# A minibinder against a CGNR zinc finger protein

The binder covers a surface formed by two helices near the target's N-terminus, the proline-containing loop between them, and a smaller patch toward the C-terminus. Acidic and basic side chains are mixed here with exposed hydrophobic ones. The target is a zinc finger CGNR domain-containing protein from Actinomycetes, and the binder is a helical miniprotein of 64 residues.

Target sequence: MVSQETTGAAPRQAPALADAIVELLNSRPHATPLTPDTLADPEIAERILRPFREPALPAPSEGDIAQLRRLRDSLVDVVSQPGAEAAKAAWADVNETTATTAFRHVFDGDGRVALLQVSGPPVVGAVVRAVAELVAQGQFSRIRVCANADCSHAFYDTTRSRTQRWHSYEMCGNRTNVAAYRARARRSV

Starting binder sequence: MFTEEDKLEIFILKLGRYYAPGLMTADEVLEMVDDYSRSNGFSKKTAKKYKRKLRKMIKEHDAR

Modelled complex:
């Protein structure tokens, strides 16, 4: 649901950080037919990573992208688990992949605090900060993977009861459109 | 951070990667823009803009 400038009751919206993380997770190969890894595509990667980049800093290196792909895949493993206990091994992988990123708090004297990254690739640290904030706010658990195994698209569950199972009813829950799309995709090799 | 235009830009670039090797037809990728926009509540005006962009990408690809 996209926010609009109307005065009526606004529907619940995904936080901006969650949107950015979801687009990152969806850069992975998934669905049938399998999507390419779009972090390997410089034009698409630039757009996906824009929320995590500082304009004044150099573009991520190939090594930084490789680390991001590992982090992305570990985060997909986290959000694919049925609950927190099952996700512990995947969180351990996240911790290992991000072990070179370190931060400290900086208080600026005007009532604000910043979290300064002191080691590791800046783009990796930006993703880590986004995930950490979403976890702290209880919002990361709303990032789910579509229950349709032929889709597996990551999405942010905006439902009050955290009961959304498909990323889009119209694309994945509506059997007619989804079945037709999947049949055509399978016939194209 | 991501506007509906940002999301549609990423989406049509991804669709182009399906179209170019022949995995999907032009009609299929254009229909997916409408489906994606409707399921995300994007405006019809924005969806039309990005369908025009995708048609241009298709035309440029086919001219090669």
């Amino acid at each position: 649901m996209v926010s609009q400038e109307t005065t009526g009751a606004a529907p619940r919206q995904a936080p901006a950080l969650a949107d950015a993380i979801v687009e990152l997770l969806n850069s992975r190969p998934h669905a049938t037919p399998l999507t390419p890894d779009t972090l390997a595509d410089p034009e698409i990667a630039e757009r996906i990573l824009r929320p995590f980049r500082e304009p004044a800093l150099p573009a991520p290196s190939e090594g930084d992208i490789a680390q991001l792909r590992r982090l992305r895949d570990s985060l997909v493993d986290v959000v694919s688990q049925p609950g927190a206990e099952a996700a512990k091994a995947a969180w351990a992988d996240v911790n290992e992949t991000t072990a070179t990123t370190a931060f400290r708090h900086v208080f600026d004297g005007d009532g604000r605090v910043a979290l300064l990254q002191v080691s590791g690739p800046p783009v990796v640290g930006a993703v880590v900060r986004a995930v950490a904030e979403l976890v702290a706010q209880g919002q990361f658990s709303r990032i789910r993977v579509c229950a349709n195994a032929d889709c597996s698209h990551a999405f942010y569950d905006t439902t009050r009861s955290r009961t959304q199972r498909w990323h889009s009813y119209e694309m994945c829950g509506n059997r007619t459109n989804v079945a037709a799309y999947r049949a055509r995709a399978r016939r194209s090799v | 951070m991501f506007t509906e235009e940002d999301k549609l830009e990423i989406f049509i670039l991804k669709l182009g990667r399906y179209y170019a090797p022949g995995l999907m037809t032009a009609d299929e990728v254009l229909e997916m823009v409408d489906d994606y926009s409707r399921s995300n509540g994007f405006s019809k005006k924005t969806a039309k803009k990005y369908k025009r962009k995708l048609r241009k990408m298709i035309k440029e690809h086919d001219a090669r």

All structures here are computed, and every verdict rests on a prediction of the interface, with no measured affinity behind it.

In the starting model, the binder's N-terminal residues lie over target A16, A20, I48 and P51. Its first helix runs past target D19, R47, I44 and D41 toward the loop at P33 and T35, while its second helix reaches target S168 and E170. Each trial is compared with the parent sequence, meaning the best design up to that point.

## The first helix and its neighbours

Trial 1 makes R17E, and predicted affinity decreases sharply. In the parent sequence, binder R17 forms salt bridges with target D41 and E43 and rests against I44. The variant cannot be docked with confidence, so its contacts are unknown. A reasonable inference is that a carboxylate facing this acidic patch replaces attraction with repulsion.

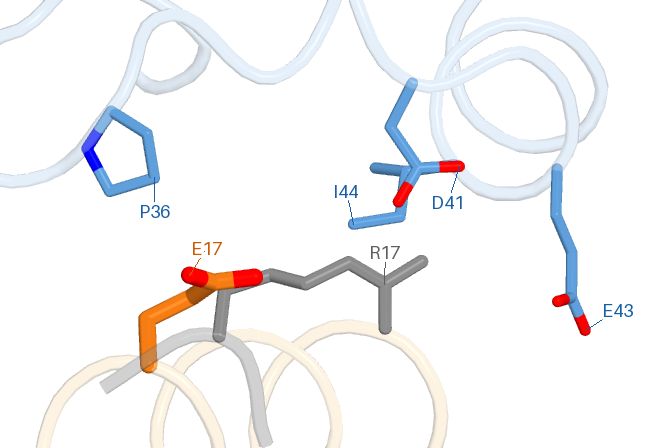
R17E is shown with target P36, D41, E43 and I44, with the old side chain gray, the new one orange and target residues blue. In every panel, a dashed line is a polar contact in that particular model; some don't hold up in repeat predictions, and the text doesn't count them.

Trial 2, F11A, is predicted to improve binding. Neither phenylalanine nor alanine at this position in the first helix makes a lasting contact with the target, so the contacts do not explain the gain. Alanine favors helices and may act through the binder's own fold, but that is conjecture. F11A enters the parent sequence.

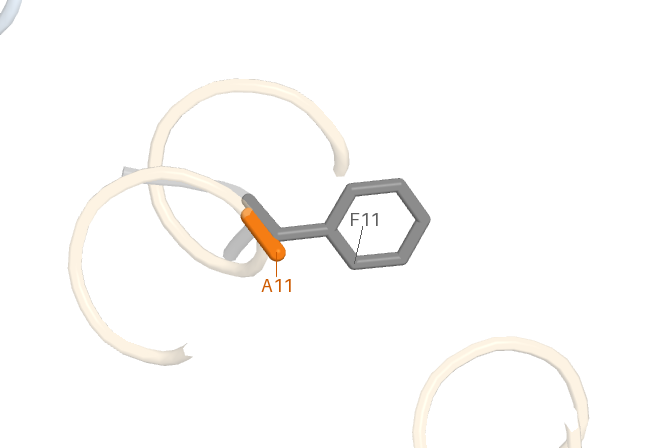
F11A is shown with no target residue close enough to be drawn.

Trial 3 combines L13V, Y18W and S39A, which together are predicted to impair binding severely. In the parent sequence, binder L13 lies against target E43, I44 and R47, binder Y18 leans on target T35, and binder S39 only grazes target S168 and M171. No reliable pose emerges for the variant. Valine is shorter than leucine and less comfortable in a helix, and tryptophan needs more room than tyrosine, but the blame cannot be divided.

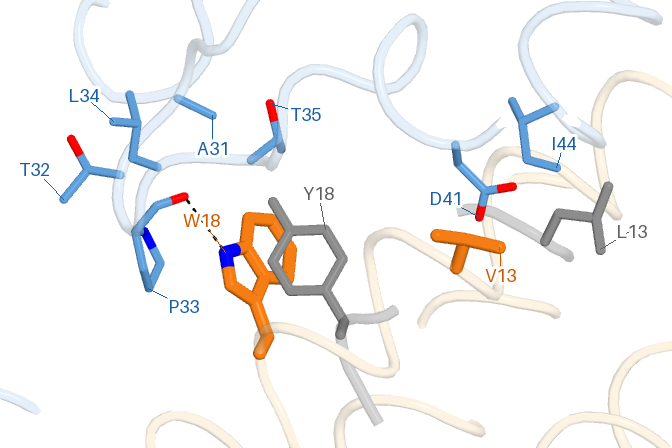
Y18W and L13V are shown near target P33, T35, D41 and I44.

With L13W, L23W and M32V in trial 4, predicted affinity decreases. Binder W13 leaves target E43 and R47, keeps I44, and reaches P36, T38 and D41, hydrogen bonding to the last. Binder position 23 exchanges a backbone hydrogen bond to target R182 for packing against P33. Position 32 gives up target Y181 and merely brushes R175.

The binder also shifts. Its D6 gains salt bridges to target R47 and R50, and its I10 meets target I44, but the bridges from binder E9 to target R47 and binder R17 to target D41 disappear. The new contacts apparently do not repay those they displace.

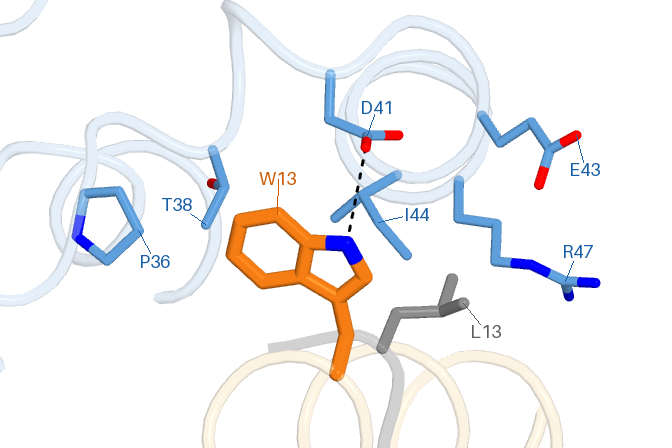
L13W is shown among target P36, T38, D41, E43, I44 and R47.

## The N-terminus and the surface around target D19 and E23

Trial 5 tests F2M alone, and it is predicted to impair binding. The binder's phenylalanine sits among target D19, A20, E23, I48 and P51, whereas methionine retains only E23. Both are hydrophobic, so shape is the likely difference. A broad, rigid ring can span this site in a way that a thin, flexible chain does not.

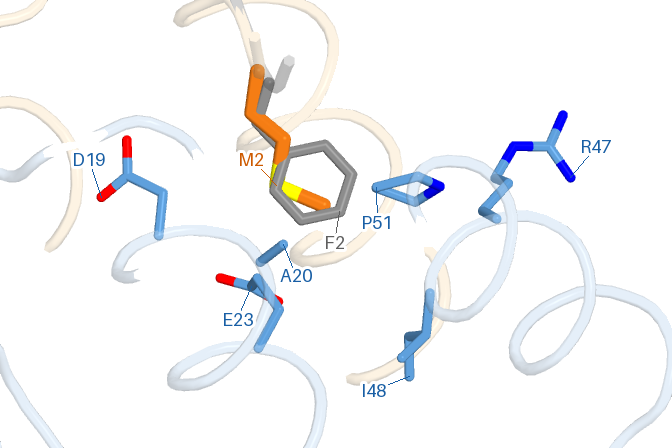
F2M is shown with target D19, A20, E23, I48 and P51.

Trial 6 pairs M1H with K14R and brings a large decrease in predicted affinity. Binder M1 rests on target A16, which histidine scarcely reaches. In the parent sequence, binder K14 forms a salt bridge with target E23, hydrogen bonds to the backbone of N26 and lies against T38. Arginine keeps the salt bridge and touches N26, but loses the hydrogen bond and the T38 contact. Its flat guanidinium may fit poorly where the compact lysine tip sits, although M1H could share the cost.

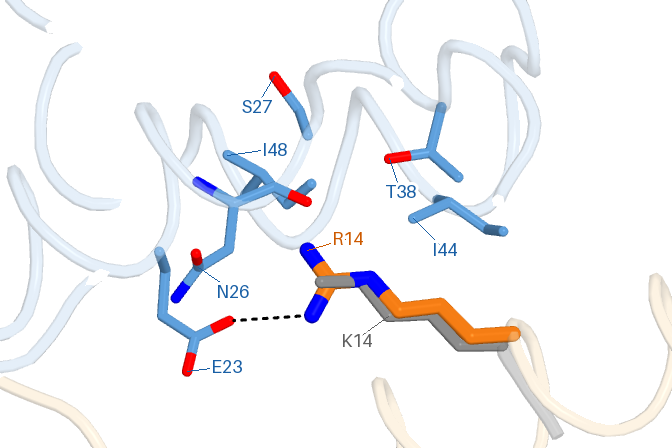
K14R is shown with target E23, N26, S27 and T38.

F2Y and S39T, in trial 7, leave predicted affinity essentially unchanged. Binder Y2 preserves the ring's contacts, and its hydroxyl allows an added hydrogen bond to the backbone of target I48. Binder T39 is as peripheral as the serine was, skimming target H167 and S168. The pose shifts, and the extra hydrogen bond comes with no net gain. Neither mutation is retained.

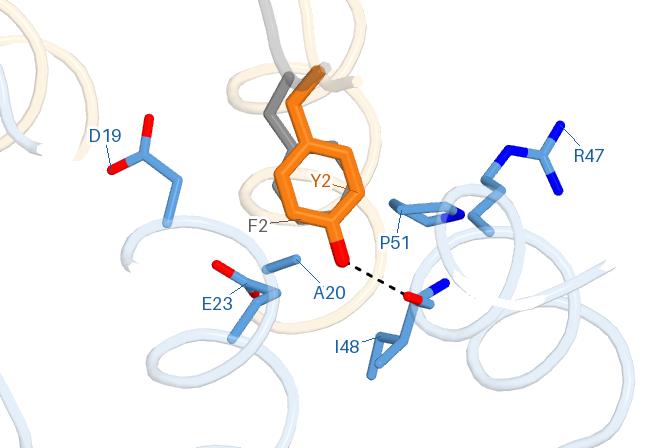
F2Y is shown with target D19, A20, E23, I48 and P51.

In trial 8, the single mutation K7R is predicted to impair binding greatly. Binder K7 lies against target D19 and forms a salt bridge with it. Arginine makes only glancing contact with D19, and the binder moves. Since the charge is conserved, the likely cause is geometry: the longer side chain and wider head group do not reproduce the lysine's ion pair.

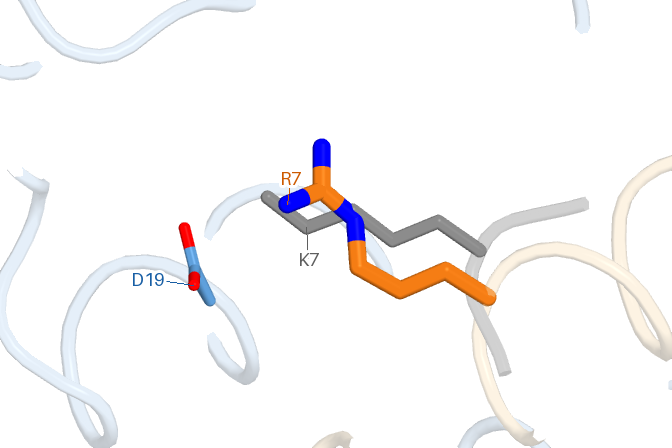
K7R is shown beside target D19.

## Target D41 and the C-terminal patch

Predicted affinity decreases steeply in trial 9, which introduces R17N and Y36F. The short, neutral asparagine touches target P36 but gives up the arginine's salt bridges to D41 and E43 and its contact with I44. Binder position 36 stays at the fringe of target M171 with either ring. Farther away, binder F2 and I10 both lose target I48. Removing the charge at position 17 may loosen the whole helix, though Y36F is not tested separately.

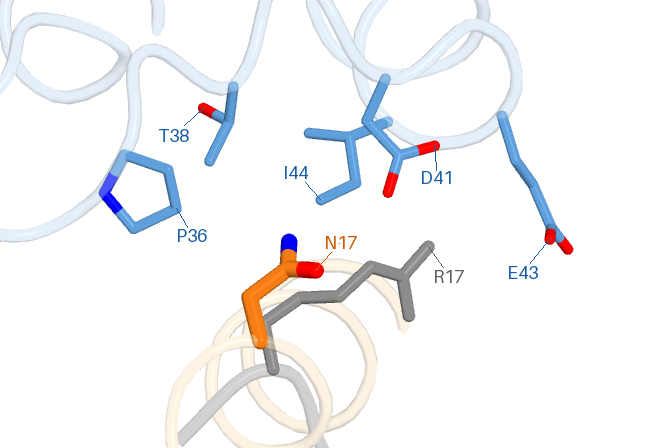
R17N is shown with target P36, D41, E43 and I44.

Trial 10 makes R17E together with E31R, and the pair is predicted to impair binding heavily. This time there is a pose to inspect. Binder E17 lies against target D41 and I44, with its negative charge close to that of D41. Binder E31 had a salt bridge to target R175 and a contact with Y181, while R31 instead approaches the positive target R184. Both mutations trade opposite charges for like ones, which supports the electrostatic reading of trial 1.

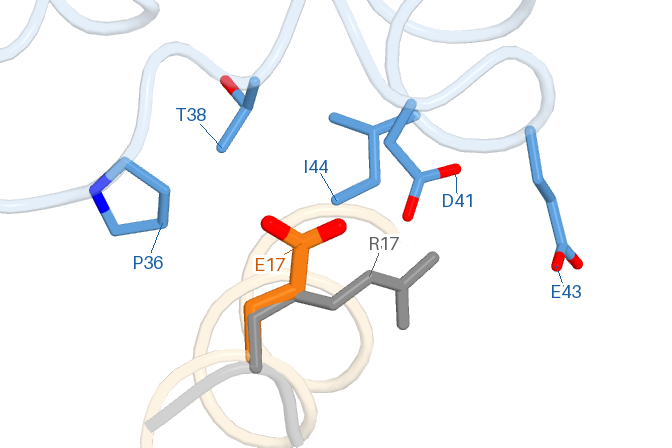
R17E is shown near target D41, E43 and I44.

## The two ends of the first helix

Trial 11 combines F2Y with P21L, and predicted affinity increases. Binder Y2 again keeps the ring contacts and hydrogen bonds to the backbone of target I48. At the far end of the first helix, binder P21 had no consistent partner, whereas leucine reaches target P36, a good nonpolar surface for an aliphatic side chain. Binder D6 also gains a salt bridge to target R50.

F2Y brought no gain alongside S39T, which makes P21L a tempting explanation, but neither mutation is tested alone. Both join the parent sequence.

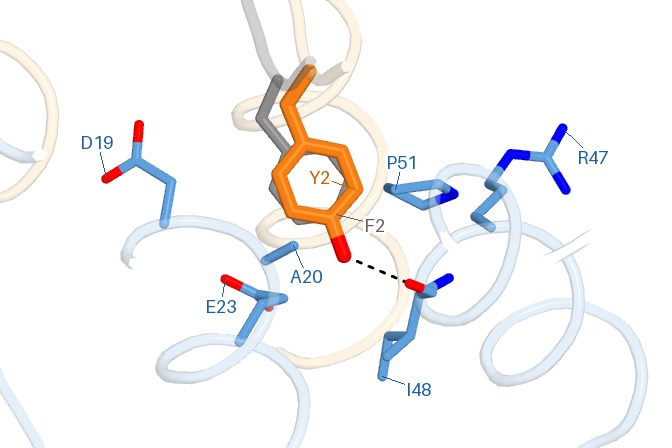
F2Y is shown against target D19, A20, E23, I48 and P51.

Y2R, in trial 12, is predicted to impair binding. The arginine forms a salt bridge with target D19, hydrogen bonds to the backbone of R47 and I48, and still touches E23 and P51. It loses the ring's packing against A20 and I48, however. The pose shifts, separating binder D6 from target R50, binder I10 from target I48, and binder L23 from target P33. Taken with F2M, this suggests that the site values an aromatic ring's fit above additional polar bonds.

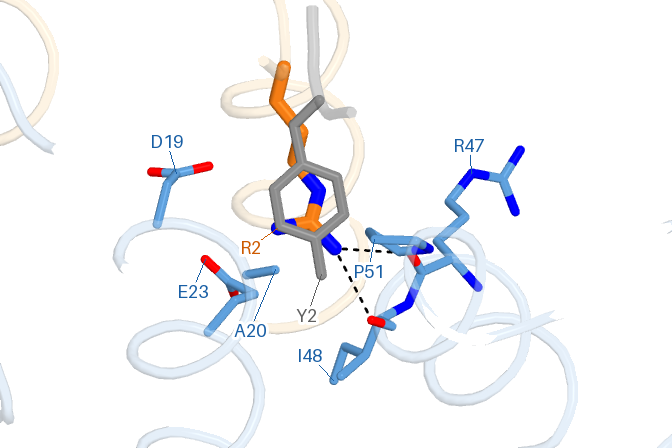
Y2R is shown with target D19, A20, E23, R47, I48 and P51.

## The target's proline loop and the adjoining helices

Trial 13 introduces L23I, D35N and A47T, and the set is predicted to improve binding. Binder I23 rests on target P33, as leucine did. In the second helix, binder N35 settles against target M171, which aspartate hardly reached, and a neutral amide is plausibly a better neighbour for methionine than a carboxylate. Binder position 47, in the third helix, has no persistent target contact before or after. These small changes do not establish which mutation matters, and all three are carried forward.

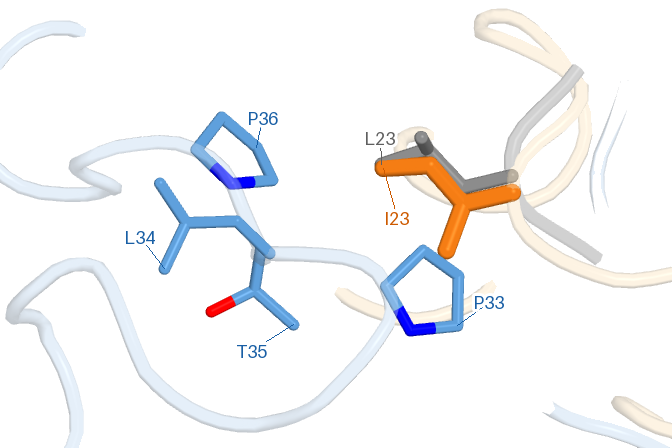
L23I is shown beside target P33, L34, T35 and P36.

Predicted affinity decreases with M1F, R17W and I23S in trial 14. Binder F1 extends its contact from target A16 to L17 and P51, and binder S23 still touches target P33. Binder W17 lies on target P36 and hydrogen bonds to the backbone of L34, but the salt bridge to D41 is gone.

As the pose shifts, binder D6 pairs with target R47 and binder K7 meets target E23. Meanwhile binder E9 loses its bridge to R47, and binder I10 loses both E23 and R47. As in trial 4, bulkier residues find new contacts while established ones come apart.

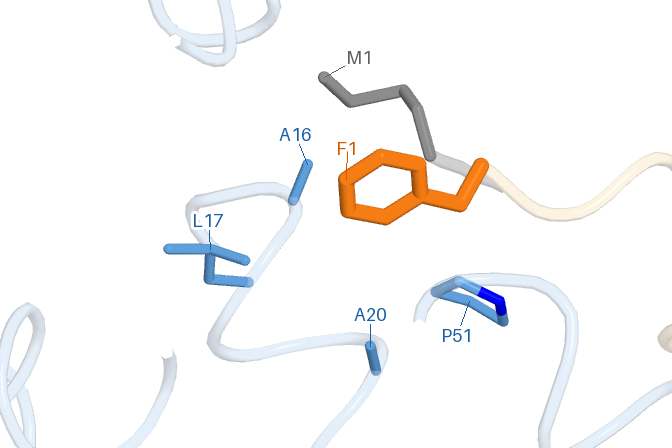
M1F is shown with target A16, L17, A20 and P51.

Trial 15, I10E with E28D, is predicted to impair binding drastically. In the parent sequence, binder I10 nestles among target E23, R47 and I48, while binder E28 only grazes target R184. The variant has no trustworthy pose. I10E is the likelier cause, since it would put a charge into a packed site beside another glutamate, but it is not isolated.

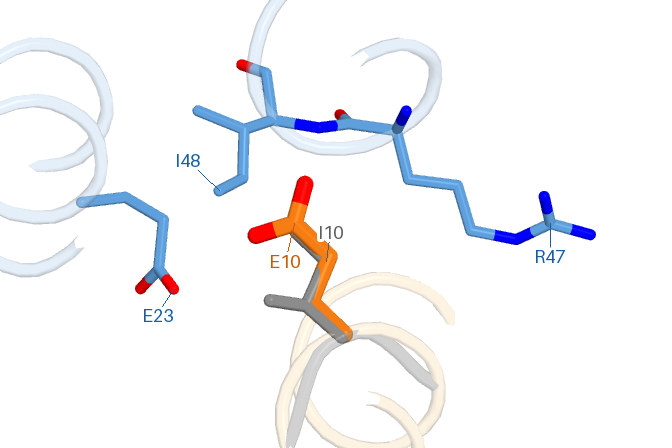
I10E is shown with target E23, R47 and I48, with the variant laid onto the parent sequence's pose.

Trial 16 makes K7A, L21D and E28Q, and predicted affinity decreases by a wide margin. Binder A7 cannot form the salt bridge to target D19, D21 all but withdraws from target P36, and Q28 loses an already faint contact with target R184. The binder's N-terminus loosens too, with M1 leaving target A16 and Y2 leaving target A20 and E23. This fits the idea that K7 holds that end in place, though the other mutations may contribute.

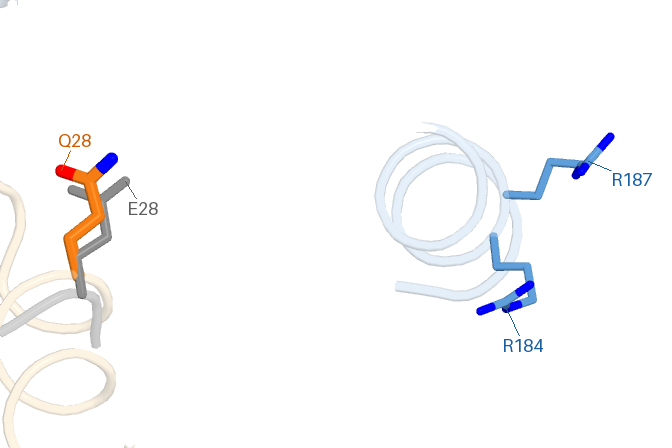
E28Q is shown near target R184 and R187.

In trial 17, R17A and Y18L are predicted to impair binding. Binder A17 makes no stable contact, so the salt bridge to target D41 is lost. Binder L18 keeps target T35 but no longer covers P36 as the tyrosine did. Either loss could account for the result, and the parent sequence stands.

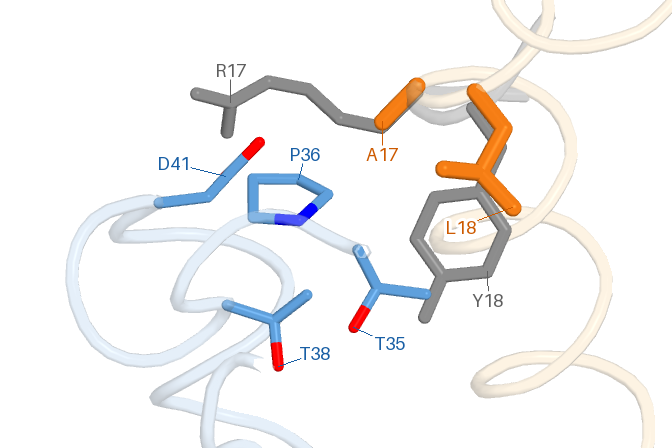
Y18L and R17A are shown with target T35, P36, T38 and D41.

## The complex and what the target asks of a binder

The best design is the one from trial 13, carrying F2Y, F11A, P21L, L23I, D35N and A47T. Its modelled interface is confident, and its predicted affinity is far higher than that of the starting design.

Final binder sequence: MYTEEDKLEIAILKLGRYYALGIMTADEVLEMVDNYSRSNGFSKKTTKKYKRKLRKMIKEHDAR

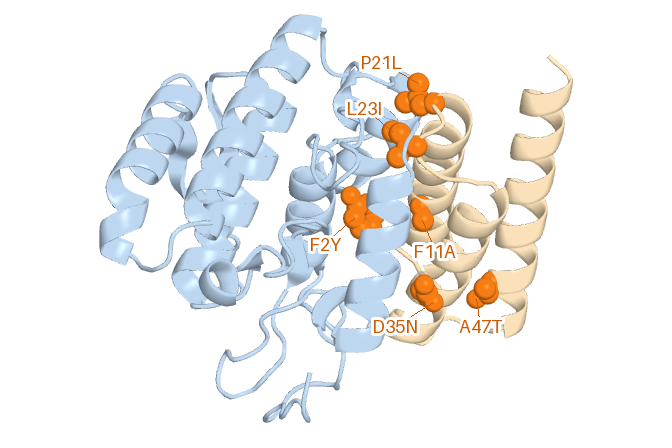
The whole final complex is shown with the target pale blue, the binder pale orange and the side chains that differ from the start as orange spheres.

The predictions favor an interface carried by the binder's N-terminus and first helix. Single mutations give the clearest preferences: an aromatic ring at position 2 over target A20, I48 and P51, lysine at position 7 opposite target D19, and arginine at position 17 beside target D41. Every variant that replaces R17 fares worse.

Combined mutations suggest, less firmly, keeping binder K14 against target E23 and N26, and the aliphatic I10 and L13 against target I48 and I44. In the final model, binder D6 and E9 pair with target R50 and R47. Binder Y18, L21 and I23 offer nonpolar surface to the target's proline loop, and the uncharged M32 and N35 meet target M171. Away from the interface, alanine is favored over phenylalanine at binder position 11.

The predictions disfavor an acid facing target D41 or placed at binder position 10, and methionine or arginine in place of the ring at position 2. They also argue against treating arginine as interchangeable with lysine, and against bulky replacements that gain local contacts while the first helix slips from its existing partners.